Side-chain replacements in a minibinder against a bacterial acetyltransferase

The target, an acetyltransferase from Pseudomonadota: MGFAAMRTLDGPLYLDNISVEAGSSGRGIGKALLNEVRSHAASLNARAVTLTTFREPVWNGPWFRRYGFQTMPLDRIGQGLWGVIDHQARTFDPATRETLWQLL

The starting binder, 87 residues long: KLFNFNNGTEVDADDAAREAEETEEKLREIAEKAGREIWFIIILDDGKILVLSIEELIQMAEKLEEDEDSEKLKKFLLAALRITFNQ

Co-folded model of the target and the binder:
Amino acid sequence: MGFAAMRTLDGPLYLDNISVEAGSSGRGIGKALLNEVRSHAASLNARAVTLTTFREPVWNGPWFRRYGFQTMPLDRIGQGLWGVIDHQARTFDPATRETLWQLL
Amino acid sequence: KLFNFNNGTEVDADDAAREAEETEEKLREIAEKAGREIWFIIILDDGKILVLSIEELIQMAEKLEEDEDSEKLKKFLLAALRITFNQ
């Protein structure tokens, strides 16, 4: 099994987390979950999907970039998403994190 | 075990579910504050897709009780809440 948690934030759909059960089926489920997230965002007329993740581990930023995510320009980050980023800085070193988006 | 693609962590689903059950009152408070704005997409082992609000997810978890498949699903739903809101 796998899940994605998401909410509207600043207009775009914020992907809070995407998690899958370990194993060979987990690789296909992650891609399927991203497809469903994009479909859900489209059904809400959201212009983008946004997320935060680690820059370097291959299963974080690079994985999302493989599926069409790119660096979200700093001047496009809204107040709600800045609040998320600021809150996560309490737990994660901001230098290790990146904010990505995919325009729909 | 669940692998989180945003944070790159592995979480034991049974441990996460147990922690979520121990904080059920807190999870209901979070659901009330989140309202209907947070959604879960779930892909089941048979490929079925569920789209649930946080309130629907909690209600489903509470109703699932007695067979092996229901117990597995309940633990998964509780783990999803724990992973999402214990950040």

The binder grips two target strands through backbone hydrogen bonds. Its residues 1, 3 and 5 pair with target Ala22, Val20 and Ile18, while its residues 39, 41 and 43 pair with target Met6, Ala4 and Gly2. Its third helix covers target Met1 to Phe3. Nothing here was measured: all structures and binding effects are computational predictions.

1. If you make p.Phe5Lys, p.Lys72Phe and p.Ala80Phe in the starting binder, predicted binding stays put. Lys5 keeps its backbone pairing but loses the ring's packing against target Ile18 and Phe64. Phe80 extends from target Phe3 to Ala4, Ala5 and Asn17, while Phe72 inherits the contact with target Met1. Gains and losses may cancel, and the starting design remains the incumbent.

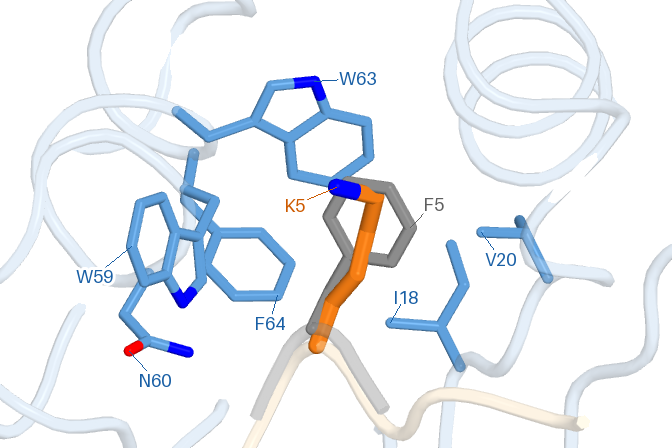
Binder p.Phe5Lys near target Ile18, Val20, Trp63 and Phe64, with the old side chain gray, the new one orange and target residues blue. Only one of the repeated predictions is pictured each time, with dashes for its possible hydrogen bonds; the text counts only contacts that most of the models share.

2. When p.Lys1Glu and p.Ile49Val are introduced, the modelled complex is about as tight as before. Binder residue 1 holds target Ala22 through its backbone, which probably explains why reversing the charge is tolerated. The shorter Val49 still reaches target Glu36. Neither replacement is kept.

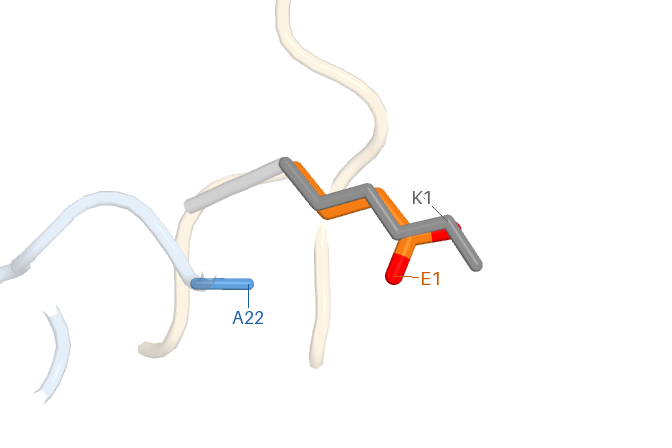
Binder p.Lys1Glu beside target Ala22.

3. The variant with p.Trp39Met and p.Thr84Val is predicted to bind more strongly than the incumbent. On the binder's third strand, Trp39 lay against target His40; the flexible Met39 instead rests on target Met6, its backbone partner. In the third helix, Val84 trades a hydrogen bond to target Asn17 for nonpolar contact with target Phe3 and Ala5, and binder Asn4 now bonds to Asn17. Better hydrophobic coverage of the target's first strand is a plausible cause, though neither replacement is tested alone. Both are carried forward.

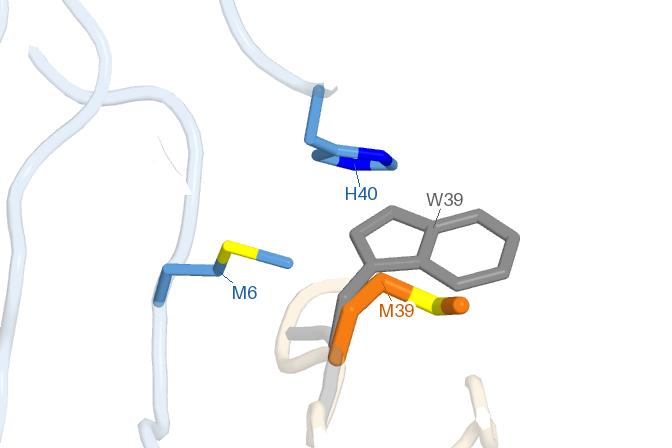
Binder p.Trp39Met with target Met6 and His40.

4. Make p.Phe5Ile, p.Ile41Val and p.Phe76Trp, and predicted binding goes down. Ile5 keeps the hydrophobic partners of the phenylalanine, although the backbone hydrogen bond to target Thr53 disappears. Val41, a methylene shorter, no longer reaches target Val37. Trp76 retains target Met1 but exchanges Gly2 and Phe3 for Glu21. Thinner nonpolar packing at 41 and 76 could explain the decline, and the variant is dropped.

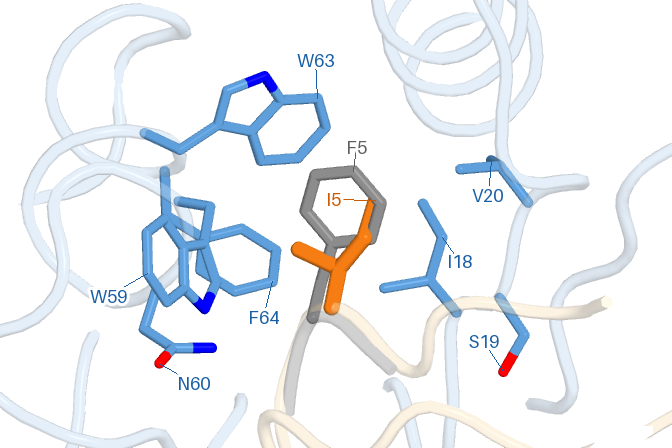
Binder p.Phe5Ile among target Ile18, Val20, Trp63 and Phe64.

5. With p.Lys1Ser and p.Gly8Asn introduced, the computed complex is essentially no tighter or weaker. Ser1 preserves the backbone bond to target Ala22. Gly8 only grazed the target, whereas Asn8 lies against target Phe54 and hydrogen-bonds to Trp59 and Asn60. Meanwhile binder Phe5 loses target Phe64 and binder Ile41 loses target Leu33, perhaps offsetting the new bonds. The incumbent stands.

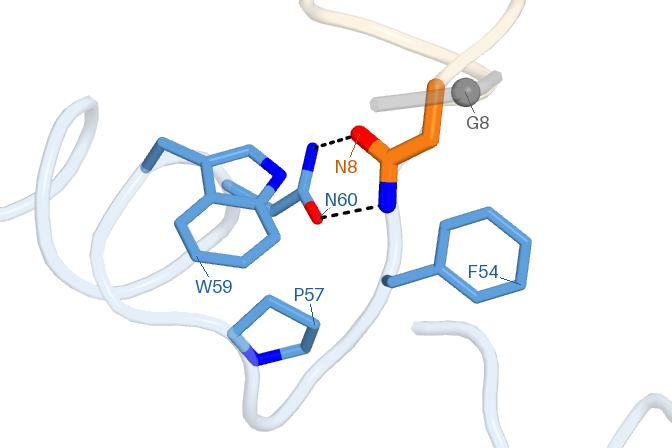
Binder p.Gly8Asn near target Phe54, Trp59 and Asn60.

6. For the variant carrying p.Thr23Asn and p.Leu44Lys, predicted binding is on par with the incumbent's. Binder position 23, in the first helix, has no lasting target contact with either side chain. Lys44, on the third strand, settles against target Met1, which leucine only brushed. That contact brings no evident benefit, and the pair is set aside.

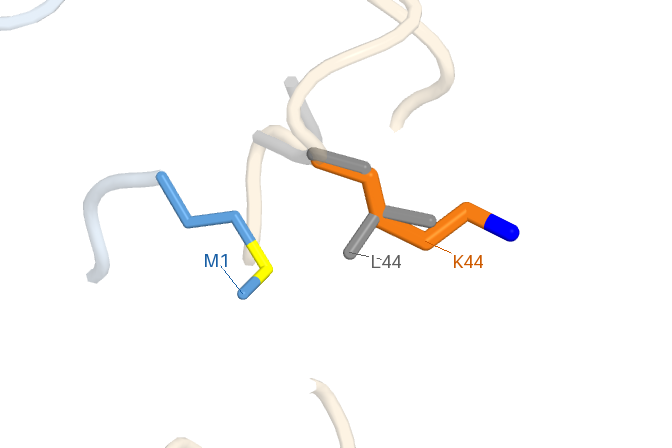
Binder p.Leu44Lys beside target Met1.

7. If you combine p.Phe5Ile with p.Gly8Asn, expected binding holds steady. Ile5 again fits among target Ile18, Val20, Trp63 and Phe64, so an aromatic ring seems dispensable here. Asn8 lies against target Phe54, Trp59 and Asn60, but without the hydrogen bonds it made in variant 5. Binder Asn6 also swaps a bond to the target backbone at Thr52 for one at Leu15. The incumbent is unchanged.

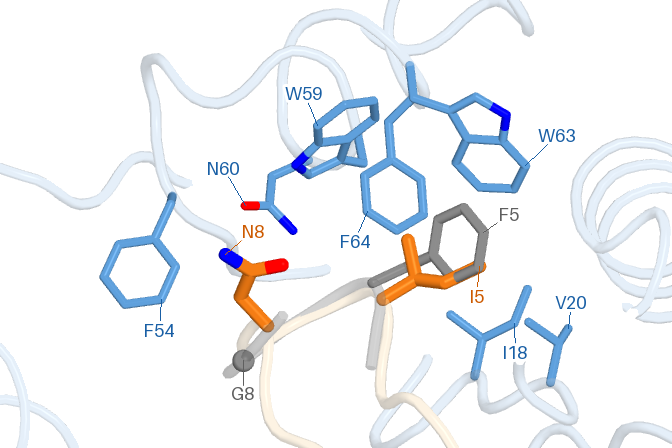
Binder p.Phe5Ile and p.Gly8Asn with target Ile18, Val20, Phe54, Trp59, Asn60, Trp63 and Phe64.

8. Introducing p.Glu37Asp and p.Ile42Val leaves the modelled complex about as tight as the incumbent's. Both replacements shorten a side chain while preserving its character. Before and after, binder residue 37 only skims the region of target Arg7, and residue 42 that of target Gly2 and Phe3, so there was probably little to lose. A new backbone bond from binder Asn6 to target Phe54 makes no clear difference, and neither replacement is retained.

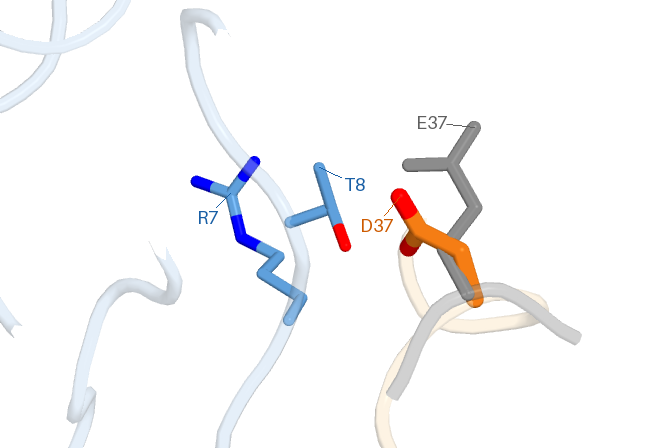
Binder p.Glu37Asp near target Arg7 and Thr8.

9. The p.Lys1Asp and p.Ile38Met variant is predicted to bind on a level with the incumbent. Asp1 keeps the backbone bond to target Ala22. In the loop before the binder's third strand, Ile38 touched target Arg7, and the longer Met38 also reaches Ala5, Met6 and Asp16. The contacts do not explain why this broader footprint brings no gain. The variant is not kept.

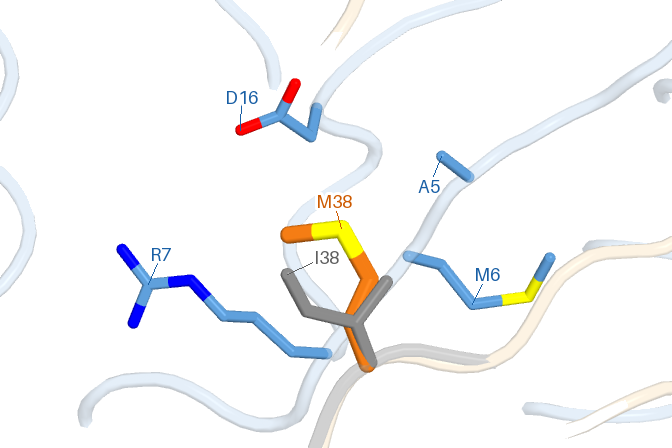
Binder p.Ile38Met with target Ala5, Met6, Arg7 and Asp16.

10. Make p.Ala13Ile and p.Leu44Lys, and predicted binding goes up. Ala13, in the binder's first helix, had no persistent target contact; the larger Ile13 reaches target Glu21, presumably along the aliphatic part of that side chain. Lys44 again meets target Met1, and binder Leu2 gains target Ser19. Because Lys44 brought no gain in variant 6, Ile13 is the likelier contributor, although it is never tested alone. Both replacements join the incumbent.

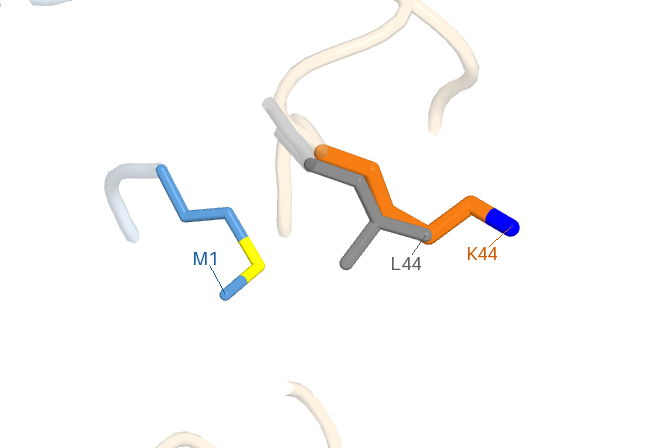
Binder p.Leu44Lys next to target Met1.

11. When p.Asn7Asp and p.Lys72Asp are introduced, the predicted strength of the complex is little changed. Binder Asn7 lay against target Phe92 and hydrogen-bonded to Arg97. One might expect aspartate to pair with that arginine, but Asp7 makes only glancing contact with either. Asp72 likewise largely lets go of target Met1. These peripheral contacts apparently contribute little, and the incumbent stays.

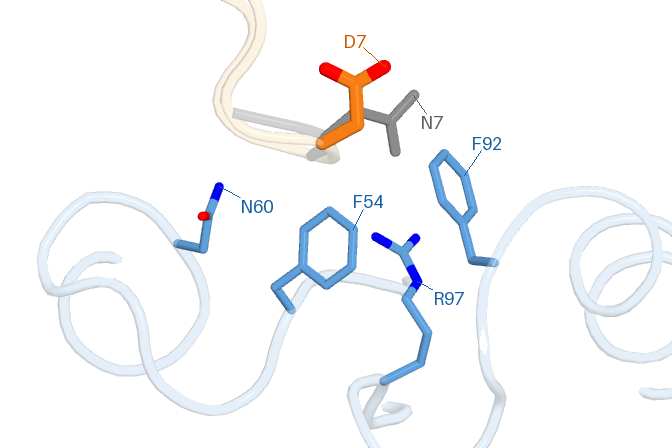
Binder p.Asn7Asp near target Phe54, Asn60, Phe92 and Arg97.

12. The variant bearing p.Leu2His, p.Phe5Ile and p.Phe40Leu has weaker predicted binding than the incumbent. On the binder's first strand, His2 adds hydrogen bonds to the backbone of target Val20 and Glu21 but gives up Ser19. Leu40 still touches target Phe3 and Ala5, and Ile5 keeps the same hydrophobic neighbours. Binder Ile13 loses target Glu21, and binder Lys44 loses target Met1. Since Ile5 was tolerated in variant 7, suspicion falls on the more polar residue at 2 or the smaller one at 40. The variant is discarded.

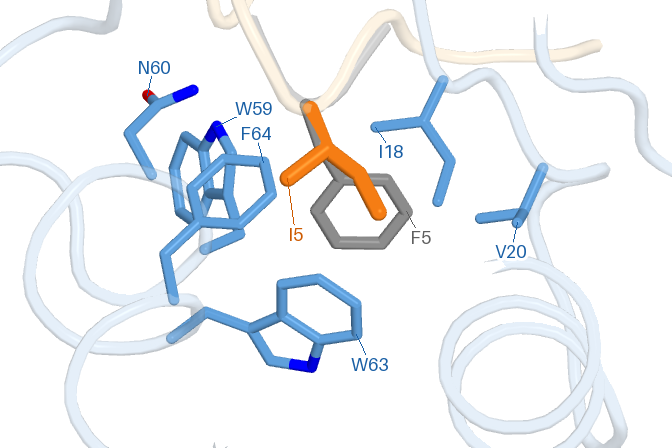
Binder p.Phe5Ile surrounded by target Ile18, Val20, Trp63 and Phe64.

13. If you make p.Phe3Val and p.Ile43Trp, computed binding stays about where it was. Binder Val3 still pairs with target Val20 and touches Trp59, and adds Ala22. The bulky Trp43 keeps its backbone bond to target Gly2 and its contact with Ala32, while exchanging Leu33 for Ile29. Both strand positions seem to accept hydrophobic side chains of quite different sizes. Neither replacement is carried forward.

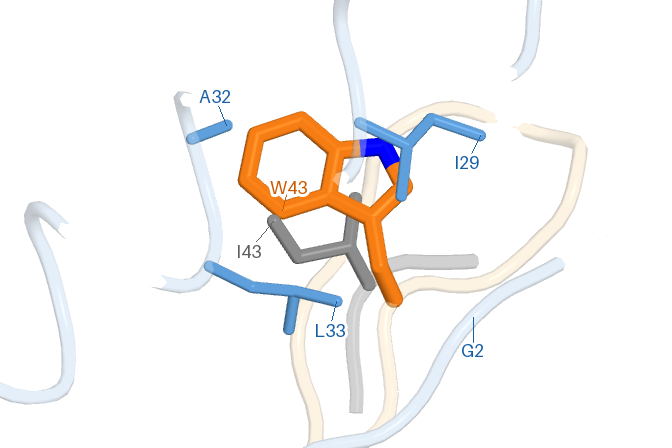
Binder p.Ile43Trp with target Gly2, Ile29, Ala32 and Leu33.

14. With p.Asp45Ile and p.Phe76Met introduced, the modelled complex is weaker. Ile45 removes a negative charge close to target Glu21, which ought to help, but it also replaces a hydrogen bond to the backbone of target Met1 with simple packing. Met76 touches target Met1, Gly2 and Phe3 as the ring did, though nearby binder Phe40 loses target Phe3. The cost may lie in the missing hydrogen bond or in looser packing without the ring. The incumbent is retained.

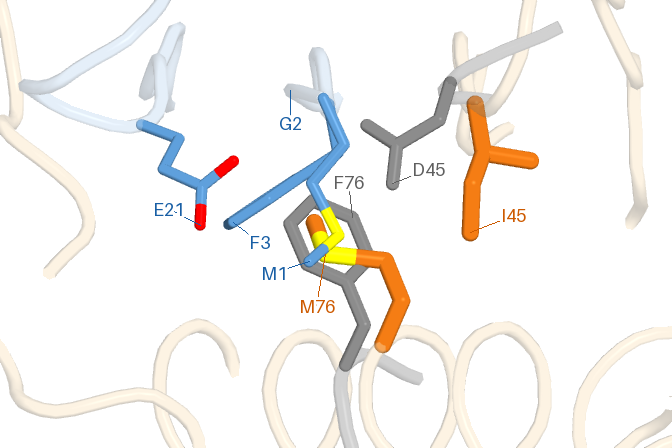
Binder p.Phe76Met and p.Asp45Ile near target Met1, Gly2, Phe3 and Glu21.

15. For the variant combining p.Lys1Ser, p.Phe5Ile and p.Gly8Asn, predicted binding is stronger than the incumbent's. Ser1 holds target Ala22 as lysine did. Ile5 keeps target Ile18, Val20, Trp63 and Phe64, while Asn8, replacing a glycine that hardly made contact, rests on target Phe54 and hydrogen-bonds to Trp59 and Asn60. Variant 5 had those bonds but lost Phe64, and variant 7 kept Phe64 but lacked the bonds. Having both may be what matters, although the binder now also carries Ile13 and Lys44. All three replacements are kept.

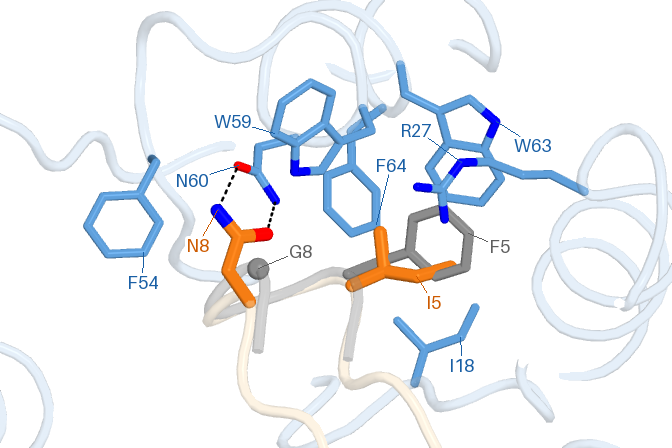
Binder p.Phe5Ile and p.Gly8Asn with target Ile18, Phe54, Trp59, Asn60, Trp63 and Phe64.

16. Make p.Val51Lys, p.Ile54Leu and p.Phe85Leu, and expected binding hardly moves. Val51, on the binder's fourth strand, only brushed target His40, whereas Lys51 forms a salt bridge with target Glu36. Binder helix positions 54 and 85 have no stable target contact before or after. Binder Ile38 loses target Arg7 and binder Ile41 loses target Val37, which may offset the ion pair. The incumbent stands.

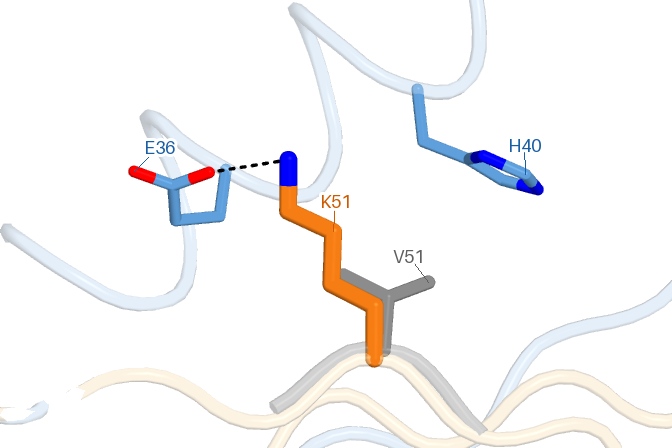
Binder p.Val51Lys with target Glu36 and His40.

The best design is variant 15, which carries p.Lys1Ser, p.Phe5Ile, p.Gly8Asn, p.Ala13Ile, p.Trp39Met, p.Leu44Lys and p.Thr84Val. It is predicted to bind far better than the starting design, with a confidently modelled interface.

Its sequence: SLFNINNNTEVDIDDAAREAEETEEKLREIAEKAGREIMFIIIKDDGKILVLSIEELIQMAEKLEEDEDSEKLKKFLLAALRIVFNQ

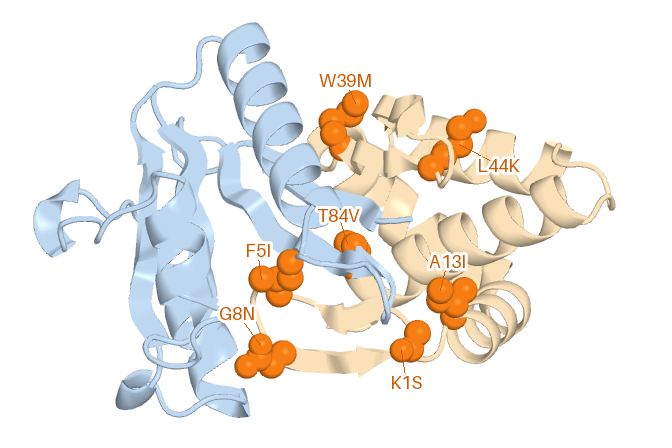
The final complex, with the target pale blue, the binder pale orange and side chains that differ from the start shown as orange spheres.

For this target, the predictions favor backbone pairing along both strands, through binder residues 1, 3 and 5 and residues 39, 41 and 43, backed by nonpolar side chains. Position 1 accepts varied side chains, and 3 and 43 accept hydrophobic ones of different sizes. Isoleucine at 5, facing target Ile18, Val20, Trp63 and Phe64, does best together with Ser1 and with an asparagine at 8 that bonds to target Trp59 and Asn60. Also favored, within the combinations tried, are Met39 against target Met6, Val84 against target Phe3, and Ile13 against target Glu21.

The predictions argue for keeping binder Leu2, Phe40, Ile41, Asp45 and Phe76, since each was replaced only in variants that fared worse, though always alongside other changes. Phe76 is the most suggestive, as both tryptophan and methionine there accompanied a decline. Avoid thinning the hydrophobic cover over the target's first strand and neighbouring helix, and do not count on an extra salt bridge or a wider peripheral footprint to improve predicted binding.